# Editing a nanobody against a BlaI/MecI/CopY family regulator

A lysine on a surface loop, between a proline and a valine, marks this site on a BlaI/MecI/CopY family transcriptional regulator from Bacteroidota. Around it lie aromatic side chains, acidic residues and a helix rich in arginine. The binder is a 119-residue nanobody. All structures and binding effects here come from computation, not measurement.

Target sequence: MEALTKAEEQVMQALWSIGQGFVKDVLNALQPPKRGESAPAYTTISTILRILEQKGFVGHEAFGRSHRYFPKVDREDYSARSVRRVVKDYFGGSPKGLLSHFIEKEDLSMDDLDALLKVIRERQQKR

Starting nanobody: QVQLVESGGGLVQPGGSLRLSCAASGSTFVFASMGWYRQAPGEQRESVASMSSSGKTYYADSVKGRFTISRDNAKNTVALQMNSLKPEDTAVYYCHAFYYGEDYAPNYWGQGTQVTVSS

Numbering runs sequentially along each chain, without an antibody scheme. Every edit is to the nanobody, and each design is built on and compared with the current lead, initially the starting sequence.

## Design 1: S52Q, A105Y

Computed binding goes up with S52Q and A105Y, and this design becomes the current lead. In CDR2, Ser52 hydrogen-bonds to target Asp74, whereas the longer Gln52 bonds to the backbone of target Pro71 and rests against Lys72 and Asp74. In CDR3, Ala105 only grazes the target, while Tyr105 bonds to the backbone of its Met1 and leans on its Ala3. Extra reach may help at either position.

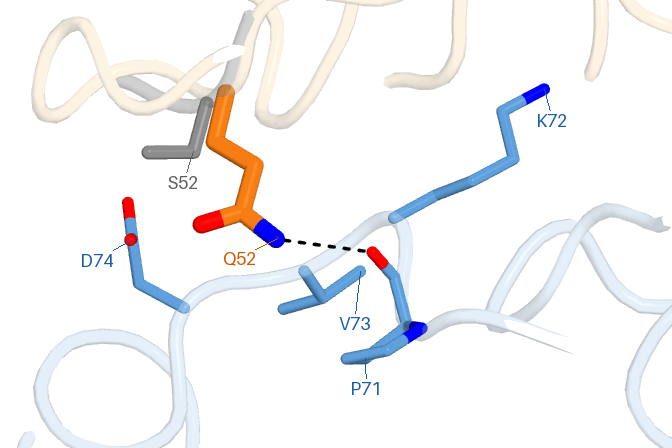
S52Q beside target Pro71, Lys72, Val73 and Asp74, with the old side chain gray, the new one orange and target residues blue. Here and below, any dashes link polar atoms that lie close in one sampled model; a bond that most other predictions lack is treated as absent in the text.

## Design 2: S33K, G101K

S33K with G101K is expected to hurt badly. The complex cannot be modelled reliably, so the new contacts are unknown. In the lead, CDR1 Ser33 lies against target Lys72 and CDR3 Gly101 is near target Arg81. Each edit plausibly brings a long, positive side chain up against a like charge.

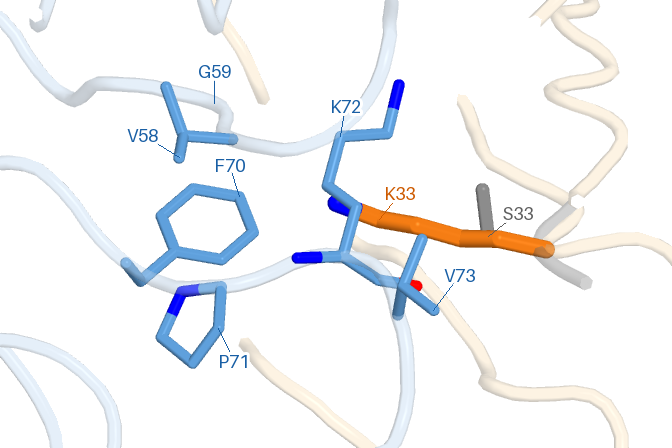
S33K overlaid on the earlier pose, near target Phe70, Pro71, Lys72 and Val73.

## Design 3: Q52W, F98W

Two tryptophans, Q52W and F98W, make a far poorer predicted binder, with no dependable placement on the target. The lead's Gln52 fits against the target's Pro71–Asp74 loop, and its CDR3 Phe98 nestles among target Lys55, Gly56, Phe57 and Val73. Either spot may be too tight for an indole ring.

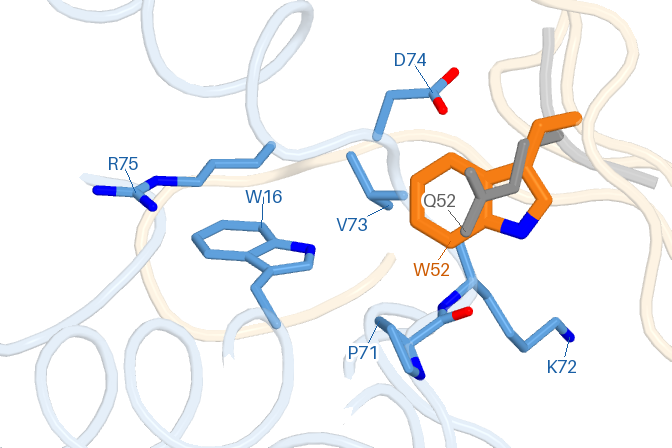
Q52W superposed on the earlier pose, beside target Trp16 and the Pro71–Arg75 stretch.

## Design 4: S53T, Y58R, Y100S, Y105R

Together, S53T, Y58R, Y100S and Y105R are predicted to be very harmful. No trustworthy pose emerges. In the lead, Ser53 bonds to target Asp74, Tyr58 meets target Glu61 and Phe70, and Tyr105 sits on target Ala3. Tyr100 covers the target's Phe57, Val73, Tyr78 and Arg81. Removing three rings probably gives up much buried surface, though no single edit can be blamed.

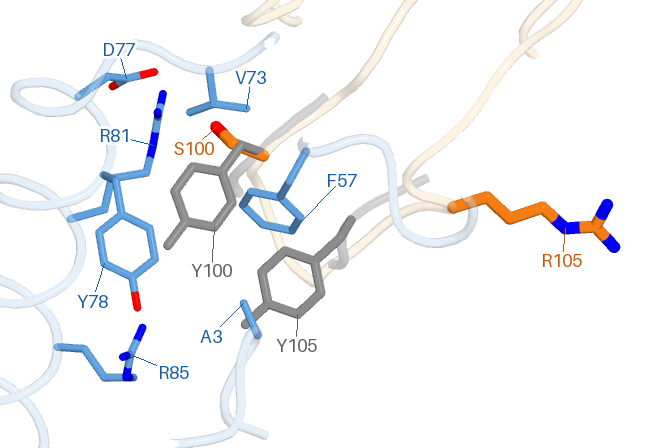
Y100S and Y105R laid onto the earlier pose, near target Ala3, Phe57, Val73, Tyr78 and Arg81.

## Design 5: A32S, S33T

Computed binding goes down sharply with the CDR1 edits A32S and S33T. Ala32 brushes target Lys72 and Val73, while Ser32 brushes Asp77 and Arg81 instead. Thr33 keeps the contact with target Lys72 and adds a bond to its backbone. CDR2 exchanges contacts, losing bonds to target Pro71 and Asp74 but gaining others with Lys72 and Asp74. These trades do not explain so large a drop.

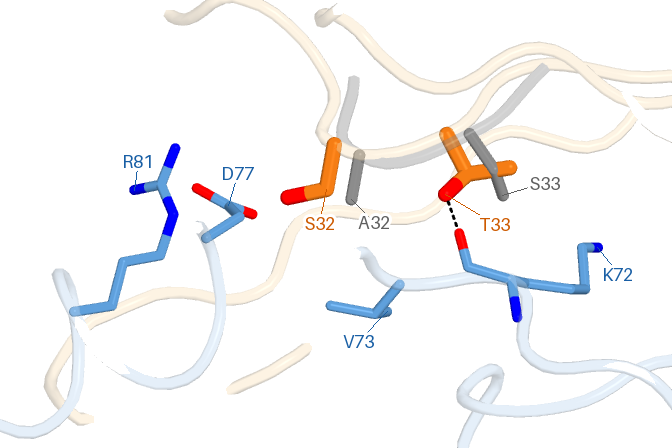
S33T and A32S with target Lys72, Val73, Asp77 and Arg81.

## Design 6: Y100N, N107T

The CDR3 pair Y100N and N107T gives a much poorer predicted binder whose position is uncertain. A small, polar asparagine seems ill suited to the largely hydrophobic patch under Tyr100. The shorter Thr107 may also miss the bond that Asn107 makes to the backbone of target Lys55.

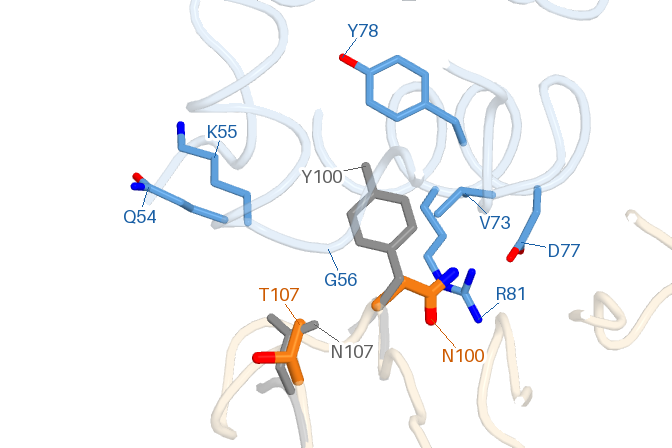
Y100N and N107T overlaid on the earlier pose, near target Lys55, Gly56, Val73, Tyr78 and Arg81.

## Design 7: S53D, F98I

S53D plus F98I is expected to hurt severely, and the complex finds no convincing arrangement. Ser53 bonds to target Asp74 in the lead, so an aspartate there could set acid against acid. Branched isoleucine may also fit less well than the flat Phe98 ring over target Gly56 and Phe57.

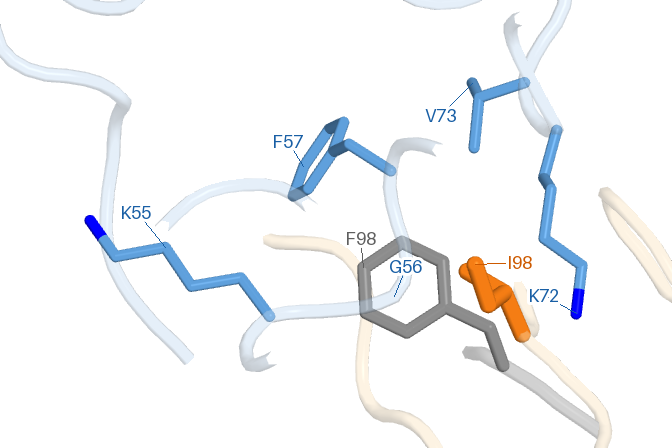
F98I among target Lys55, Gly56, Phe57, Lys72 and Val73.

## Design 8: H96N, E102D

H96N and E102D, both in CDR3, are predicted to be helpful and pass into the current lead. Asn96 preserves the histidine's hydrogen bond to target Lys72. Glu102 pairs with target Lys88, whereas the shorter Asp102 forms a salt bridge with Arg81 and a backbone hydrogen bond with Arg85. This may seat the loop better on the basic helix, although the binder's Tyr37 and Asn107 lose their bonds to target Lys72 and Lys55, respectively.

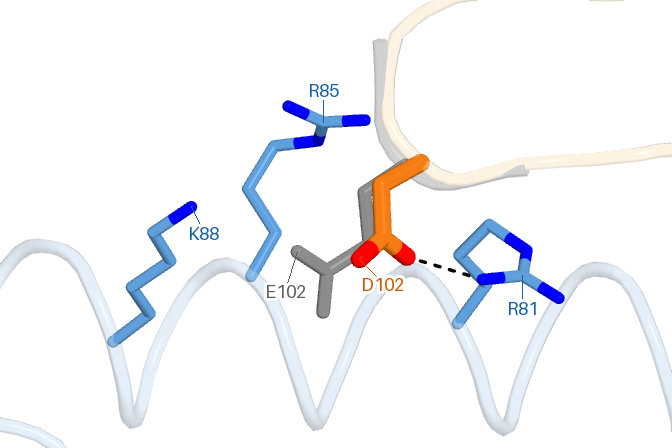
E102D alongside target Arg81, Arg85 and Lys88.

## Design 9: N96F, N107D

With N96F and N107D, computed binding goes down steeply. The pose is too uncertain to read. Both asparagines hydrogen-bond to target Lys72 in the current lead, and phenylalanine has no side-chain group to do so. Aspartate could in principle pair with the lysine, but its own effect is not isolated.

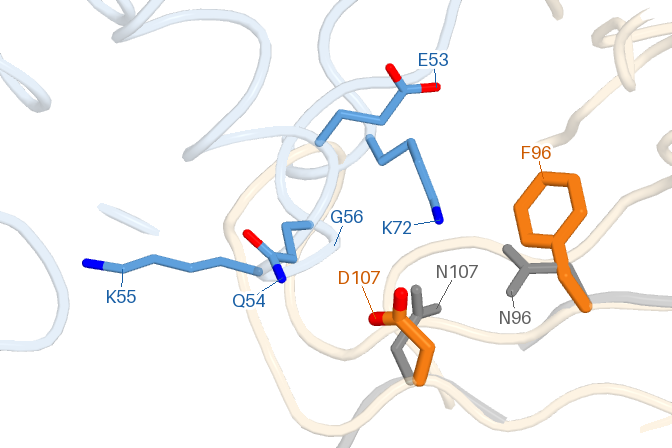
N107D and N96F superposed on the earlier pose, near target Glu53 through Gly56 and Lys72.

## Design 10: S53Y, G101E, D103Y, Y105R

The combination S53Y, G101E, D103Y and Y105R is a far poorer predicted binder. The Ser53 bond to target Asp77 gives way to a backbone bond with Asp74, and Glu101 only skims the target's arginines. Tyr103 forfeits the aspartate's salt bridge to target Arg85, and Arg105 leaves target Ala3. Neither finds a lasting partner, suggesting a weaker CDR3 hold.

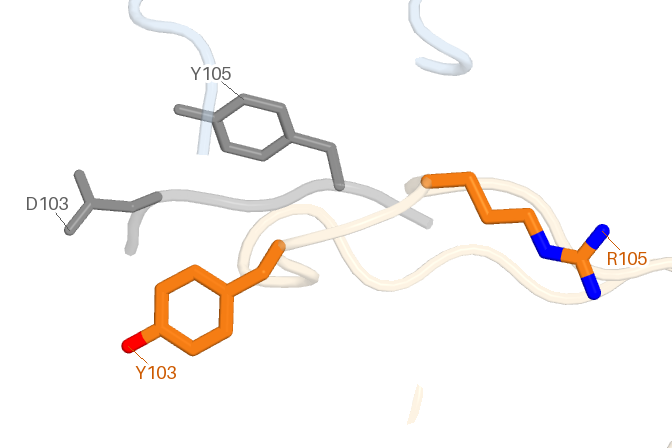
D103Y and Y105R with the old binder laid onto the new pose and no target residue close enough to draw.

## Design 11: Q52Y, Y58L

The CDR2 edits Q52Y and Y58L are predicted to be strongly harmful. Tyr52 retains the bond to the backbone of target Pro71 and touches more of that loop, while Leu58 keeps target Phe70 but loses Pro71. The binder's Ser53 and Ser54 lose bonds to target Asp77 and Asp74, respectively, so the ring at 52 may displace its neighbours.

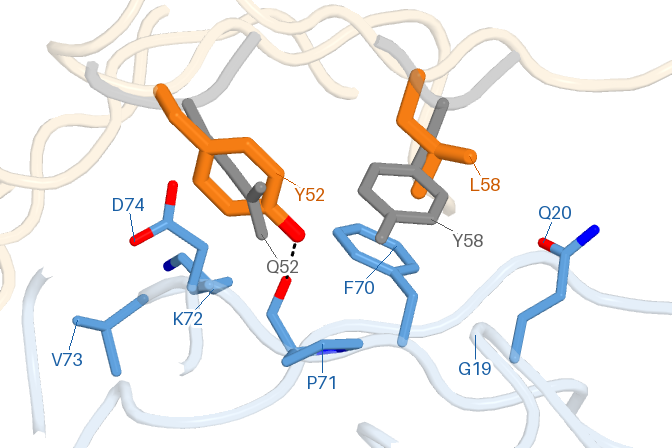
Q52Y and Y58L near target Gln20 and the Phe70–Asp74 stretch.

## Design 12: G101F, D102Y

Computed binding goes down with G101F and D102Y. Phe101, like the glycine, makes only glancing contact. Tyr102 lies against target Arg85 but gives up the aspartate's backbone bond and its salt bridge to target Arg81. The binder's Asp103 also loses its bridge to target Arg85, so the rings seem to repay too little of the lost charge pairing.

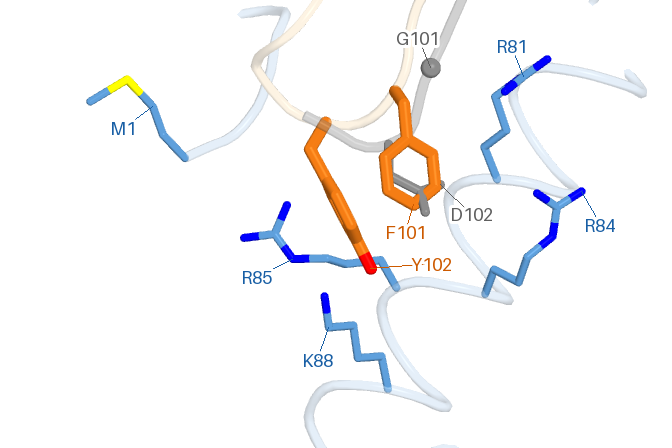
D102Y and G101F beside target Arg81, Arg84, Arg85 and Lys88.

## Design 13: Y100L, D102V

Y100L with D102V is predicted to be harmless but no real gain, so the lead stays. Leu100 keeps the tyrosine's contacts with target Phe57, Tyr78 and Arg81, exchanging Val73 for Asp77. Val102 loses the salt bridge but touches target Arg84 and Arg85. Backbone bonds to target Arg81 now come from Gly101 and Val102, which may compensate.

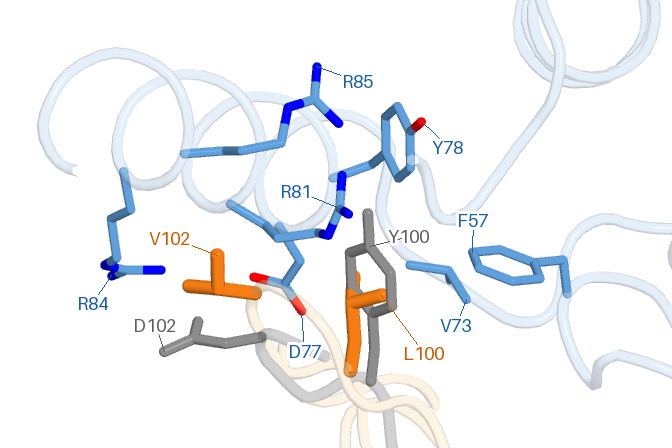
Y100L and D102V with target Phe57, Tyr78, Arg81, Arg84 and Arg85.

## Design 14: T28S, A32S, Q52T, Y100L

T28S, A32S, Q52T and Y100L yield a better predicted binder, which becomes the current lead. Position 28 has no persistent contact either way, while Ser32 settles onto target Val73. Thr52 trades the bond to target Pro71 for one to Asp74. Leu100 covers the same patch as the tyrosine, and Gly101 takes over the backbone bond to target Arg81. The credit cannot be divided, but A32S evidently need not hurt, which casts suspicion on S33T in design 5.

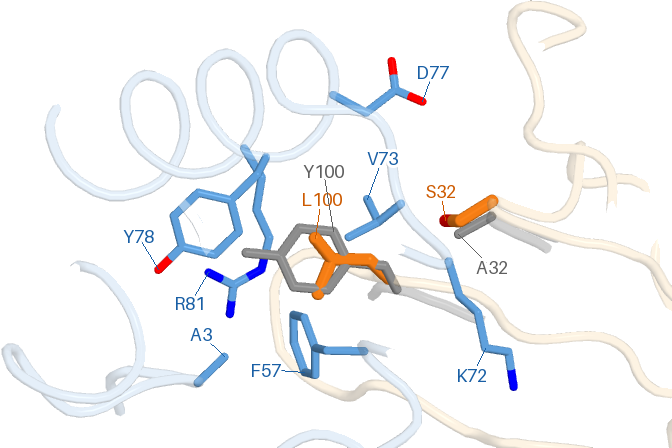
Y100L and A32S among target Phe57, Lys72, Val73, Tyr78 and Arg81.

## Design 15: T52F, S53M, K56Q, G101Q

T52F, S53M, K56Q and G101Q are expected to hurt greatly, and no reliable pose results. In the lead, Thr52 and Ser53 bond to target Asp74, with Ser53 also reaching Asp77, while Lys56 pairs with target Asp74 and Glu76. Losing those hydroxyls and that charge probably undoes the acidic anchor. Gln101 might also disturb the glycine's backbone bond to target Arg81.

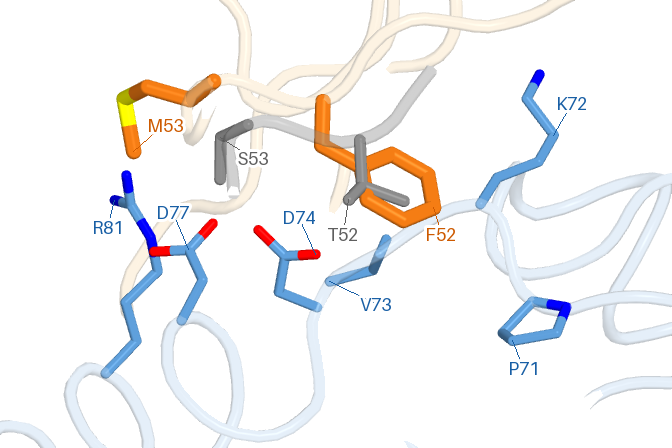
T52F and S53M beside target Lys72, Val73, Asp74 and Asp77.

## The resulting nanobody

Design 14 is the best overall, a far better predicted binder than the start, with a confidently modelled interface. It carries T28S, A32S, S52T, H96N, Y100L, E102D and A105Y.

Final sequence: QVQLVESGGGLVQPGGSLRLSCAASGSSFVFSSMGWYRQAPGEQRESVASMTSSGKTYYADSVKGRFTISRDNAKNTVALQMNSLKPEDTAVYYCNAFYLGDDYYPNYWGQGTQVTVSS

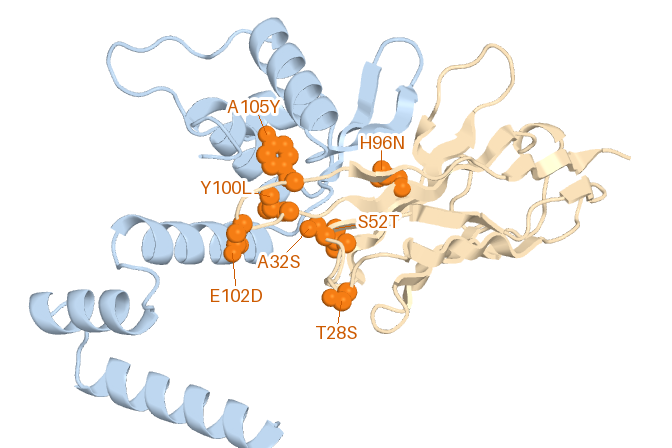
The final complex, with the target pale blue, the binder pale orange and side chains that differ from the start as orange spheres.

## What this target wants

The predictions favor compact polar residues in CDR2. Binder Thr52, Ser53 and Ser54 bond to target Asp74, and Lys56 adds charge pairing with that acidic stretch. Glutamine also serves at 52. Target Lys72 is met by a small Ser33 and hydrogen bonds from Asn96 and Asn107.

They also favor hydrophobic cover: binder Tyr58 on target Phe70 and Pro71, and Phe98, Leu100 and Tyr105 around target Phe57. Tyrosine suits 100 as well. Along the target's basic helix, binder Gly101 offers its backbone and Asp102 and Asp103 supply negative charge, although valine at 102 is tolerated alongside Leu100.

Designs fare worse in prediction with rings at 52, any tested replacement at 33, 53, 58, 98, 101 or 107, small polar residues at 100, phenylalanine at 96, tyrosine at 102 or 103, or arginine at 105. Every design combines edits, so these are cautions about combinations, not verdicts on single residues.